A nanobody against a glutaredoxin family protein

The target is a glutaredoxin family protein from Caballeronia glathei: MMASAPLKLYGRAWCHLCDDLRAGLEPIAAEFGVGIEWIDIDSDADPALVARYDERVPVLVLDGVELCHYHLDAPRVRAALNARATSS

The starting nanobody, numbered sequentially along its chain, is: QVQLVESGGGLVQPGGSLRLSCAASGFTVSDGDMYWVRQAPGKGPEWLSHMRSGSGSTKYTDSVKGRFTISRDNAKNTLYLQMNSLKPDDTAVYYCVADVMLGTYRRYWGQGTQVTVSS

Backbone model:
């Protein structure tokens, strides 16, 4: 079986909302054994990210579905991870 | 409508001091996450210091810790960077940056002020 796709956290450097969401997310991700992929929207790797996310970061996505933005919604994240684990 | 205007830059000898000011308008400075960022010629931006919205808790990057102090004066709606023991390596354009929630959470940059440390 291939490893489960990670949670994607879109954010930017030196952003306290981003730092706070990540800090709250880390224990949940660890509980479910899921990685967190940090995506810096200001990097040169994908300039379209600024257009999409500039006023919305931090944005948390799992399997293409946005779970929350600005603030962690822990119940929704846990529900999504649980649903993925039981349907596989 | 948010504006950040830096001032106080200039030419100073090594070992000298400068105080940078950032006059904020369009929001209350204590409601913003406030930063000082510098960019030296031919280099990427270096984030120096953060003052957290509300509490005013501060952080510094290692290269300036103990030499630079971020502060604010809420009555004047102004952020400051006190720079002591300046070195030639501190030569850069210094920017004031604010993250502010006004409907959306958005990052604003000042135009910068030049600091040159040279004998």

All the structures and outcomes that follow are predictions from a structural model, and none has been checked by experiment.

Variant 1. We make a change to the binder, R52N, and the predicted outcome for binding is essentially no change. In CDR2, Arg52 rests against the target's His16 and forms a salt bridge with its Asp20. The shorter, neutral asparagine gives up that bridge and hydrogen-bonds to His16 instead. Either the two interactions are worth about the same, or the bridge contributes little. The starting design remains our baseline.

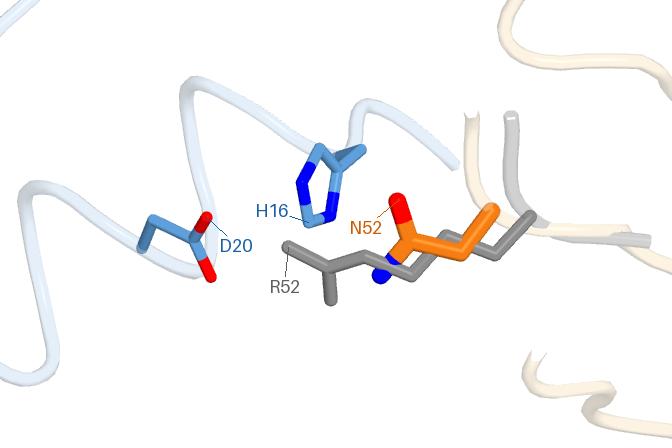
R52N beside target His16 and Asp20, with the old side chain in gray, the new one in orange and the target's residues in blue. Only one of the repeated predictions is pictured each time, with dashes for its possible hydrogen bonds; only those that persist from model to model count as bonds in the text.

Variant 2. Together, R52T and D99A are likely beneficial for binding. Thr52 keeps contact with the target's His16, without the bridge to Asp20. In CDR3, Asp99 only grazes target Trp14 and Cys15, and alanine makes no lasting contact. Elsewhere, the binder's Thr61 gains contact with Trp14, while its Thr104 loses a hydrogen bond to target Glu55. We can't divide the credit, but the Asp20 bridge looks dispensable. Both edits enter the baseline.

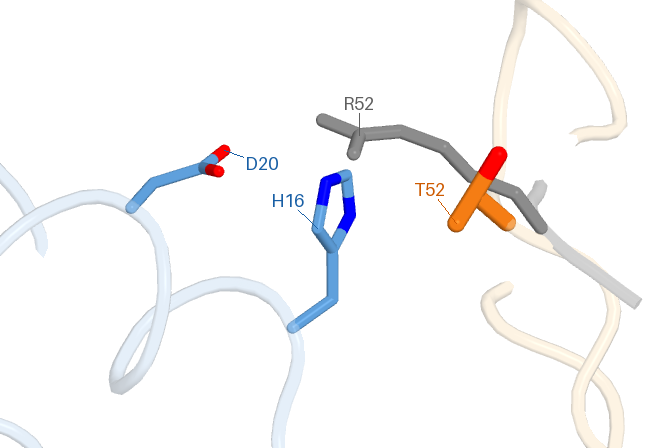
R52T with target His16 and Asp20.

Variant 3. Bearing D33M and M101W, the binder is predicted to bind far less strongly. In the baseline, Asp33 of CDR1 lies against the target's His16 and hydrogen-bonds to it, while Met101 of CDR3 leans on target Tyr70. The variant cannot be placed reliably on the target, so we have no new contacts to read. Losing a polar partner for histidine could hurt, as could the bulk of tryptophan. We keep neither edit.

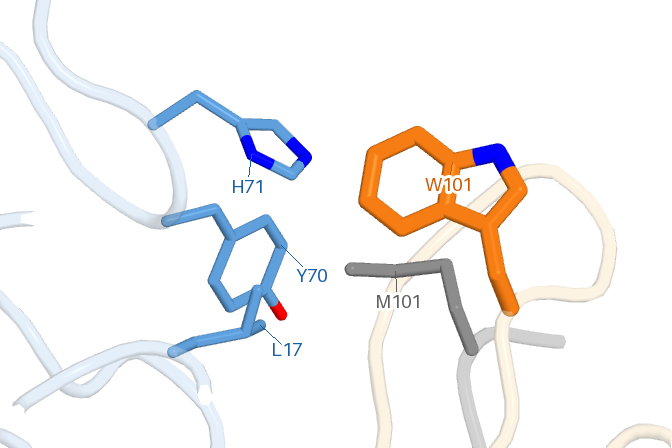
M101W with target Leu17, Tyr70 and His71.

Variant 4. With H50Y and R107Q applied, binding is presumably much reduced. The binder's His50, in CDR2, touches both Trp14 and His16 of the target. Arg107, in CDR3, lies along target Arg12 and hydrogen-bonds to the backbone of Ala13 and Trp14. Glutamine would remove the close approach of like charges, but it may be too short to make those bonds, and tyrosine may crowd position 50. No dependable binding arrangement emerges, and the baseline stands.

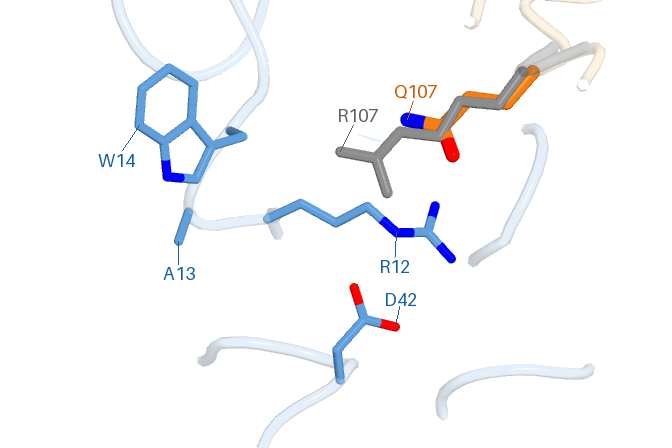
R107Q with target Arg12, Ala13, Trp14 and Asp42.

Variant 5. We change the binder by D33Q, and the predicted outcome is a decline. Glutamine still touches the target's His16, but the hydrogen bond made by aspartate is gone. The binder's Thr52 also loses contact with His16, and its Thr61 with Trp14. This suggests that a short, acidic side chain suits the histidine and helps seat the surrounding surface. Asp33 stays.

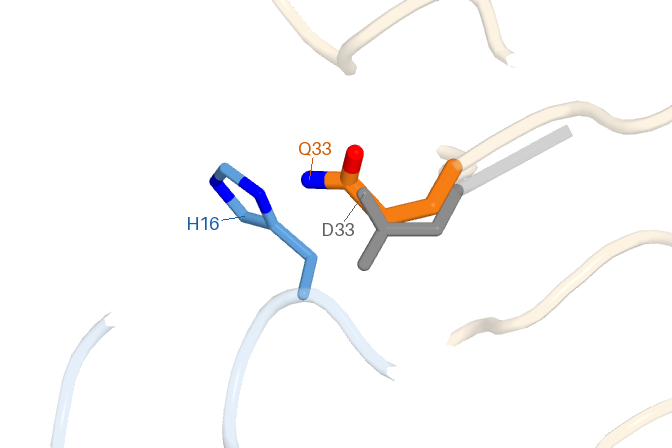
D33Q with target His16.

Variant 6. Relative to the baseline, Y105G is likely very detrimental. Tyr105, in CDR3, lays its ring against the target's Leu17 and Tyr70, and its backbone hydrogen-bonds to Tyr70. With glycine, the model finds no convincing way to dock the binder. Glycine could in principle keep a backbone bond, so the likely costs are the lost side-chain packing and a floppier loop. We retain the tyrosine.

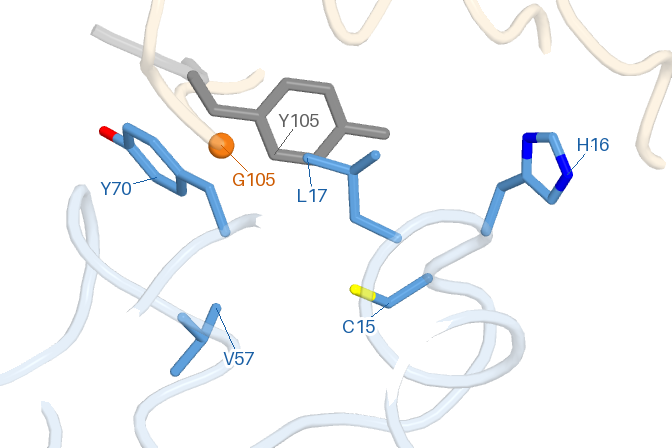
Y105G, with the variant laid onto the earlier design's pose, near target Leu17, Val57 and Tyr70.

Variant 7. Carrying Y35F and K59L, the binder is expected to bind with about unchanged strength. Tyr35, in CDR1, sits against the target's Trp14 and hydrogen-bonds to its backbone. Phenylalanine lacks the hydroxyl and keeps only the packing. In CDR2, leucine touches Trp14 just as Lys59 does, while the binder's Thr61 slips away from it. Unless the edits offset each other, that hydroxyl adds little. The baseline is unchanged.

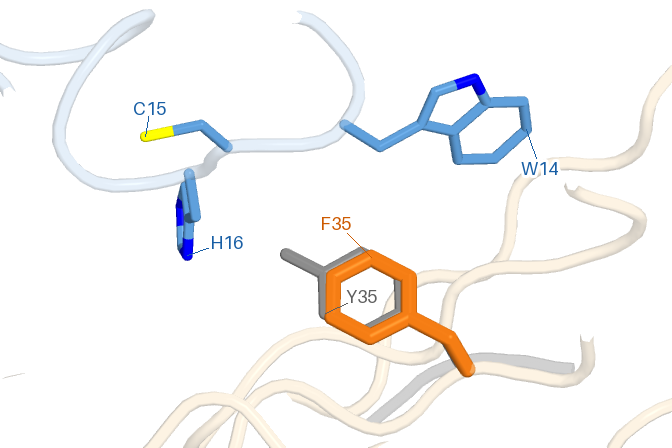
Y35F with target Trp14, Cys15 and His16.

Variant 8. With Y35T and R106Y in place, predicted binding falls sharply. The binder's Arg106, in CDR3, lies against the target's Glu55 and forms a salt bridge that neutral tyrosine cannot reproduce. At position 35, threonine offers much less reach toward target Trp14. Either loss could matter, but without a trustworthy complex we can't tell them apart. Both edits are dropped.

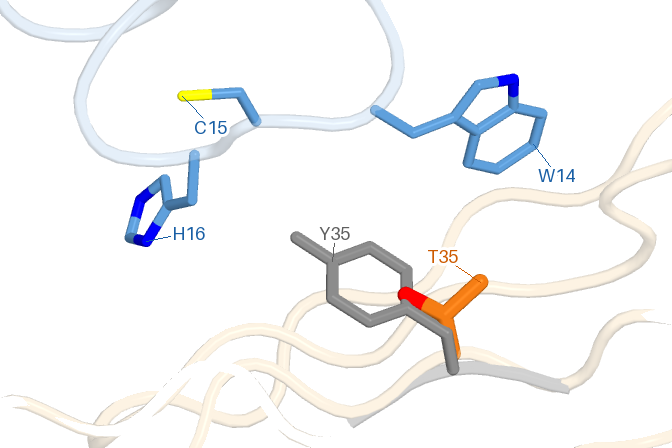
Y35T, with the variant laid onto the earlier design's pose, near target Trp14, Cys15 and His16.

Variant 9. We introduce Y35M, and the predicted outcome is an improvement. Methionine gives up the hydrogen bond to the backbone of target Trp14 and only brushes that residue, so the contacts don't explain the gain. Perhaps a flexible, nonpolar chain accommodates the tryptophan more easily than a rigid ring does. Since the edit comes alone, it gets the credit, and Met35 joins the baseline.

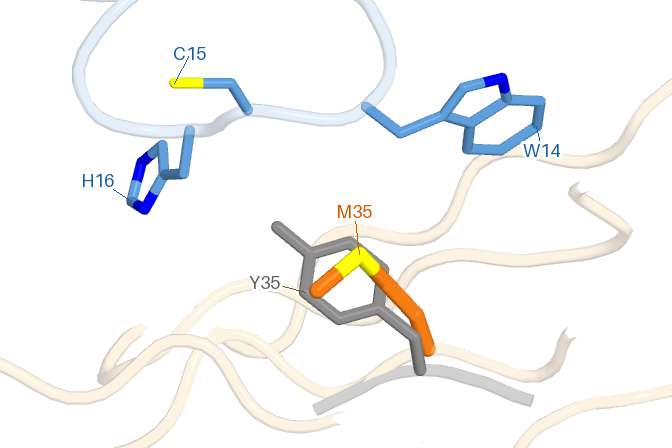
Y35M with target Trp14, Cys15 and His16.

Variant 10. The pair A99D and G103P is likely beneficial for binding. The first edit restores the original aspartate and its faint contact with target Trp14 and Cys15. Position 103 has no persistent target contact as either glycine or proline. Elsewhere, the binder's Thr104 settles against target Glu55, while Asp33 loses its hydrogen bond to His16. Proline restricts the backbone and may hold CDR3 in a useful shape, though this variant doesn't isolate that effect. We carry both edits forward.

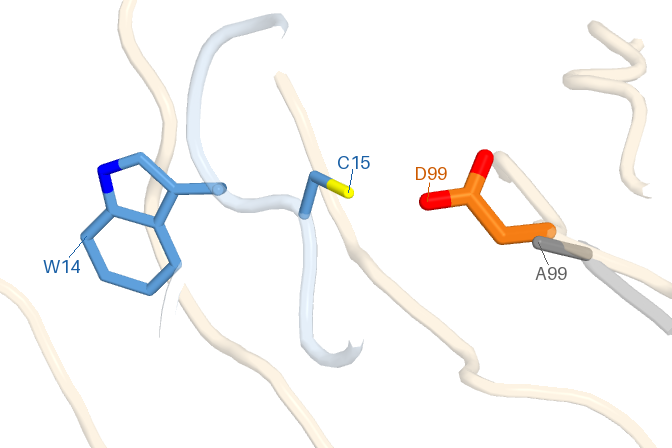
A99D with target Trp14 and Cys15.

Variant 11. Bearing M101W alone, the binder is predicted to bind less strongly. Met101 touches the target's Tyr70, and tryptophan reaches both Tyr70 and Leu17. So we get wider contact with a poorer result, and the contacts themselves don't say why. One possibility is that the large, rigid ring fits awkwardly where the binder's Tyr105 already covers these same residues. Met101 stays.

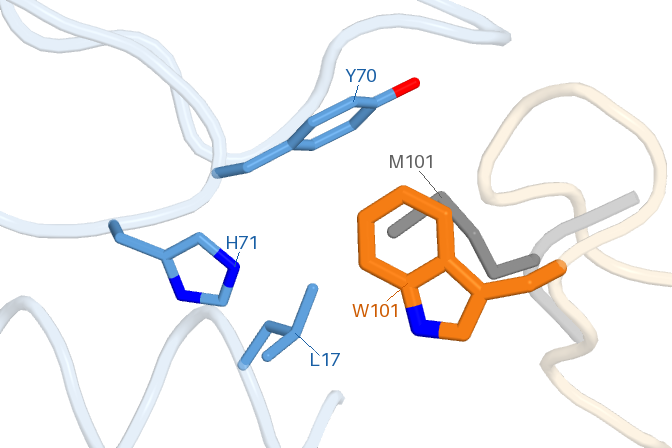
M101W with target Leu17, Tyr70 and His71.

Variant 12. With M35P and D99P applied, binding is presumably greatly reduced. In the current baseline, Met35 rests against the target's Trp14, and Asp99 lightly touches Trp14 and Cys15. The variant yields no credible docked structure. Proline removes a backbone hydrogen-bond donor and constrains the chain, so either edit could distort the strands supporting the binding loops. We discard both.

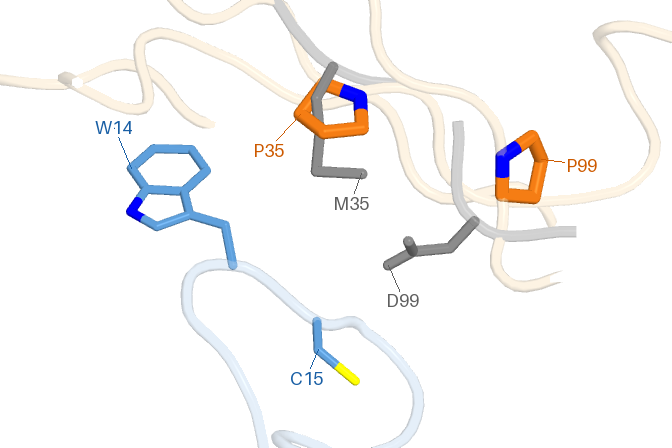
M35P and D99P, with the variant laid onto the earlier design's pose, near target Trp14 and Cys15.

Variant 13. We make the edits D33T and Y105R, and the predicted outcome is a steep decline. Thr33 hardly reaches the target's His16. Arg105 keeps the tyrosine's contacts with target Leu17 and Tyr70, including the backbone bond, though it brings a charge to a largely nonpolar patch. The binder's His50 loses both Trp14 and His16, and Lys59 loses Trp14, which now meets framework residues Val37, Pro45 and Trp109. The binder seems to have shifted into a less favorable position. Neither edit is kept.

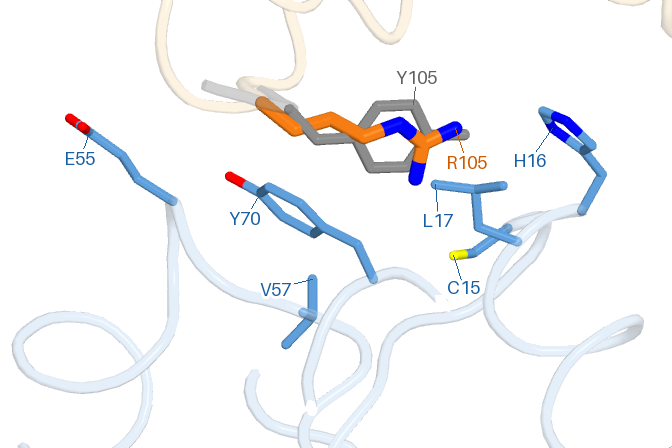
Y105R with target residues including Leu17, Glu55 and Tyr70.

Variant 14. H50F with Y105W is likely strongly detrimental to binding. Trp105 preserves the contacts with target Leu17 and Tyr70, along with the backbone bond. Phe50 still touches target Trp14, but no longer His16. That loss makes position 50 a suspect, although the larger ring at 105 may also fit poorly. The baseline holds.

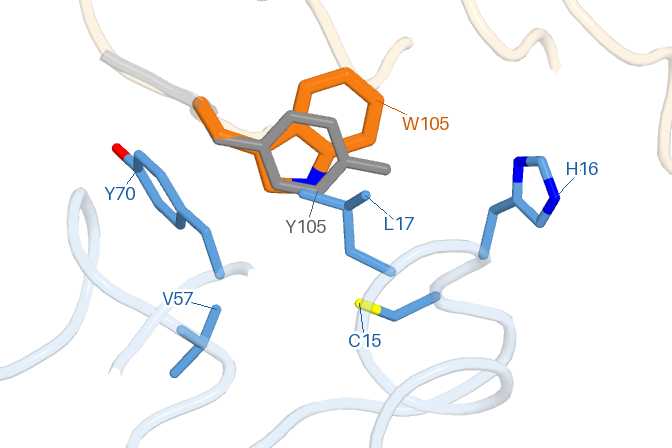
Y105W with target residues including Leu17, Val57 and Tyr70.

Variant 15. With the D99E and R107W substitutions, the binder is expected to bind far more weakly, and its placement on the target becomes uncertain. Glutamate lengthens a side chain that only skims target Trp14 and Cys15. Tryptophan cannot match the way arginine donates hydrogen bonds to the backbone of target Ala13 and Trp14. As in variant 4, replacing Arg107 accompanies a large loss, but again a second edit may share the blame. We keep the baseline.

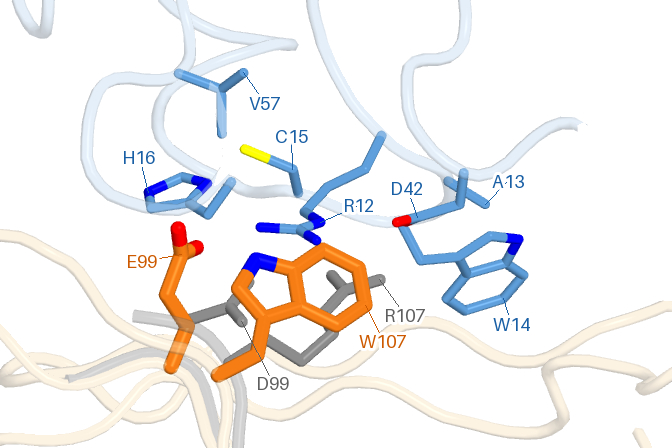
R107W and D99E, with the variant laid onto the earlier design's pose, near target Arg12, Ala13, Trp14 and Cys15.

Variant 16. With H50P applied, binding is presumably much reduced. Proline still touches the target's Trp14 but loses His16, and the binder's Lys59 also comes away from Trp14. Here the cost belongs to position 50 alone. It may reflect a disturbed strand as well as the missing histidine contact, which phenylalanine also lacks. His50 stays.

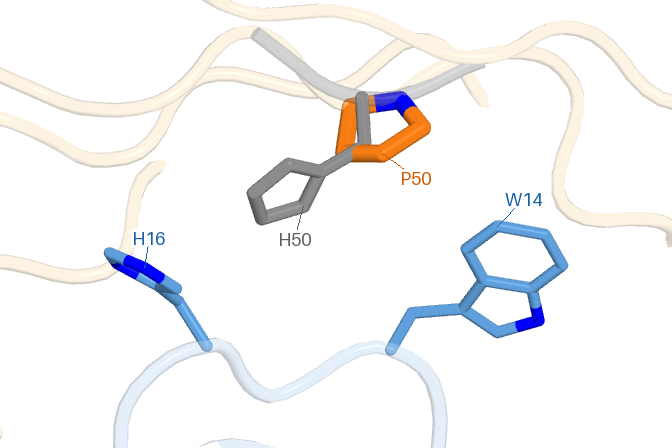
H50P with target Trp14 and His16.

The best design overall is variant 10, which differs from the start by Y35M, R52T and G103P. It has a confidently modelled interface and is predicted to bind far better than the starting nanobody. Its sequence is: QVQLVESGGGLVQPGGSLRLSCAASGFTVSDGDMMWVRQAPGKGPEWLSHMTSGSGSTKYTDSVKGRFTISRDNAKNTLYLQMNSLKPDDTAVYYCVADVMLPTYRRYWGQGTQVTVSS

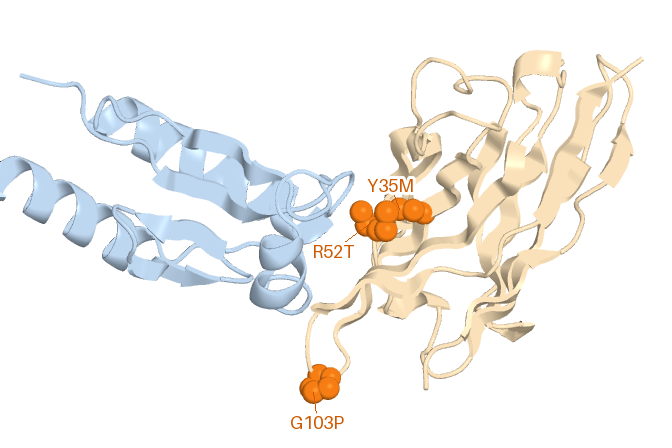
The whole final complex, with the target in pale blue, the binder in pale orange and the side chains that differ from the start as orange spheres.

So what does this target want? The predictions favor surrounding its exposed Trp14, here with the binder's Met35, Trp47, His50, Lys59 and Thr61. At position 35, flexible methionine does better than tyrosine, even without the hydrogen bond. Against the target's neighboring His16, they favor compact polar side chains: Asp33, Thr52 and His50, which spans both target residues. A salt bridge to target Asp20 appears unnecessary, while Lys59 forms one with Asp19 in the final model.

In CDR3, the predictions favor Tyr105 on the target's Leu17 and Tyr70, with slender Met101 alongside. Thr104 and Arg106 supply a hydrogen bond and a positive charge for target Glu55, and Arg107 bonds to the backbone of Ala13 and Trp14 despite the nearby Arg12. Proline at 103 may steady this loop. The evidence for that proline and for both arginines comes only from paired edits.

The clearest things to avoid, on these predictions, are removing the side chain at 105, putting tryptophan at 101, swapping Asp33 for glutamine and placing proline at 50. Extra contact is no guarantee of better predicted binding, and the model favors side chains that leave the binder well seated around the target's Trp14 and His16.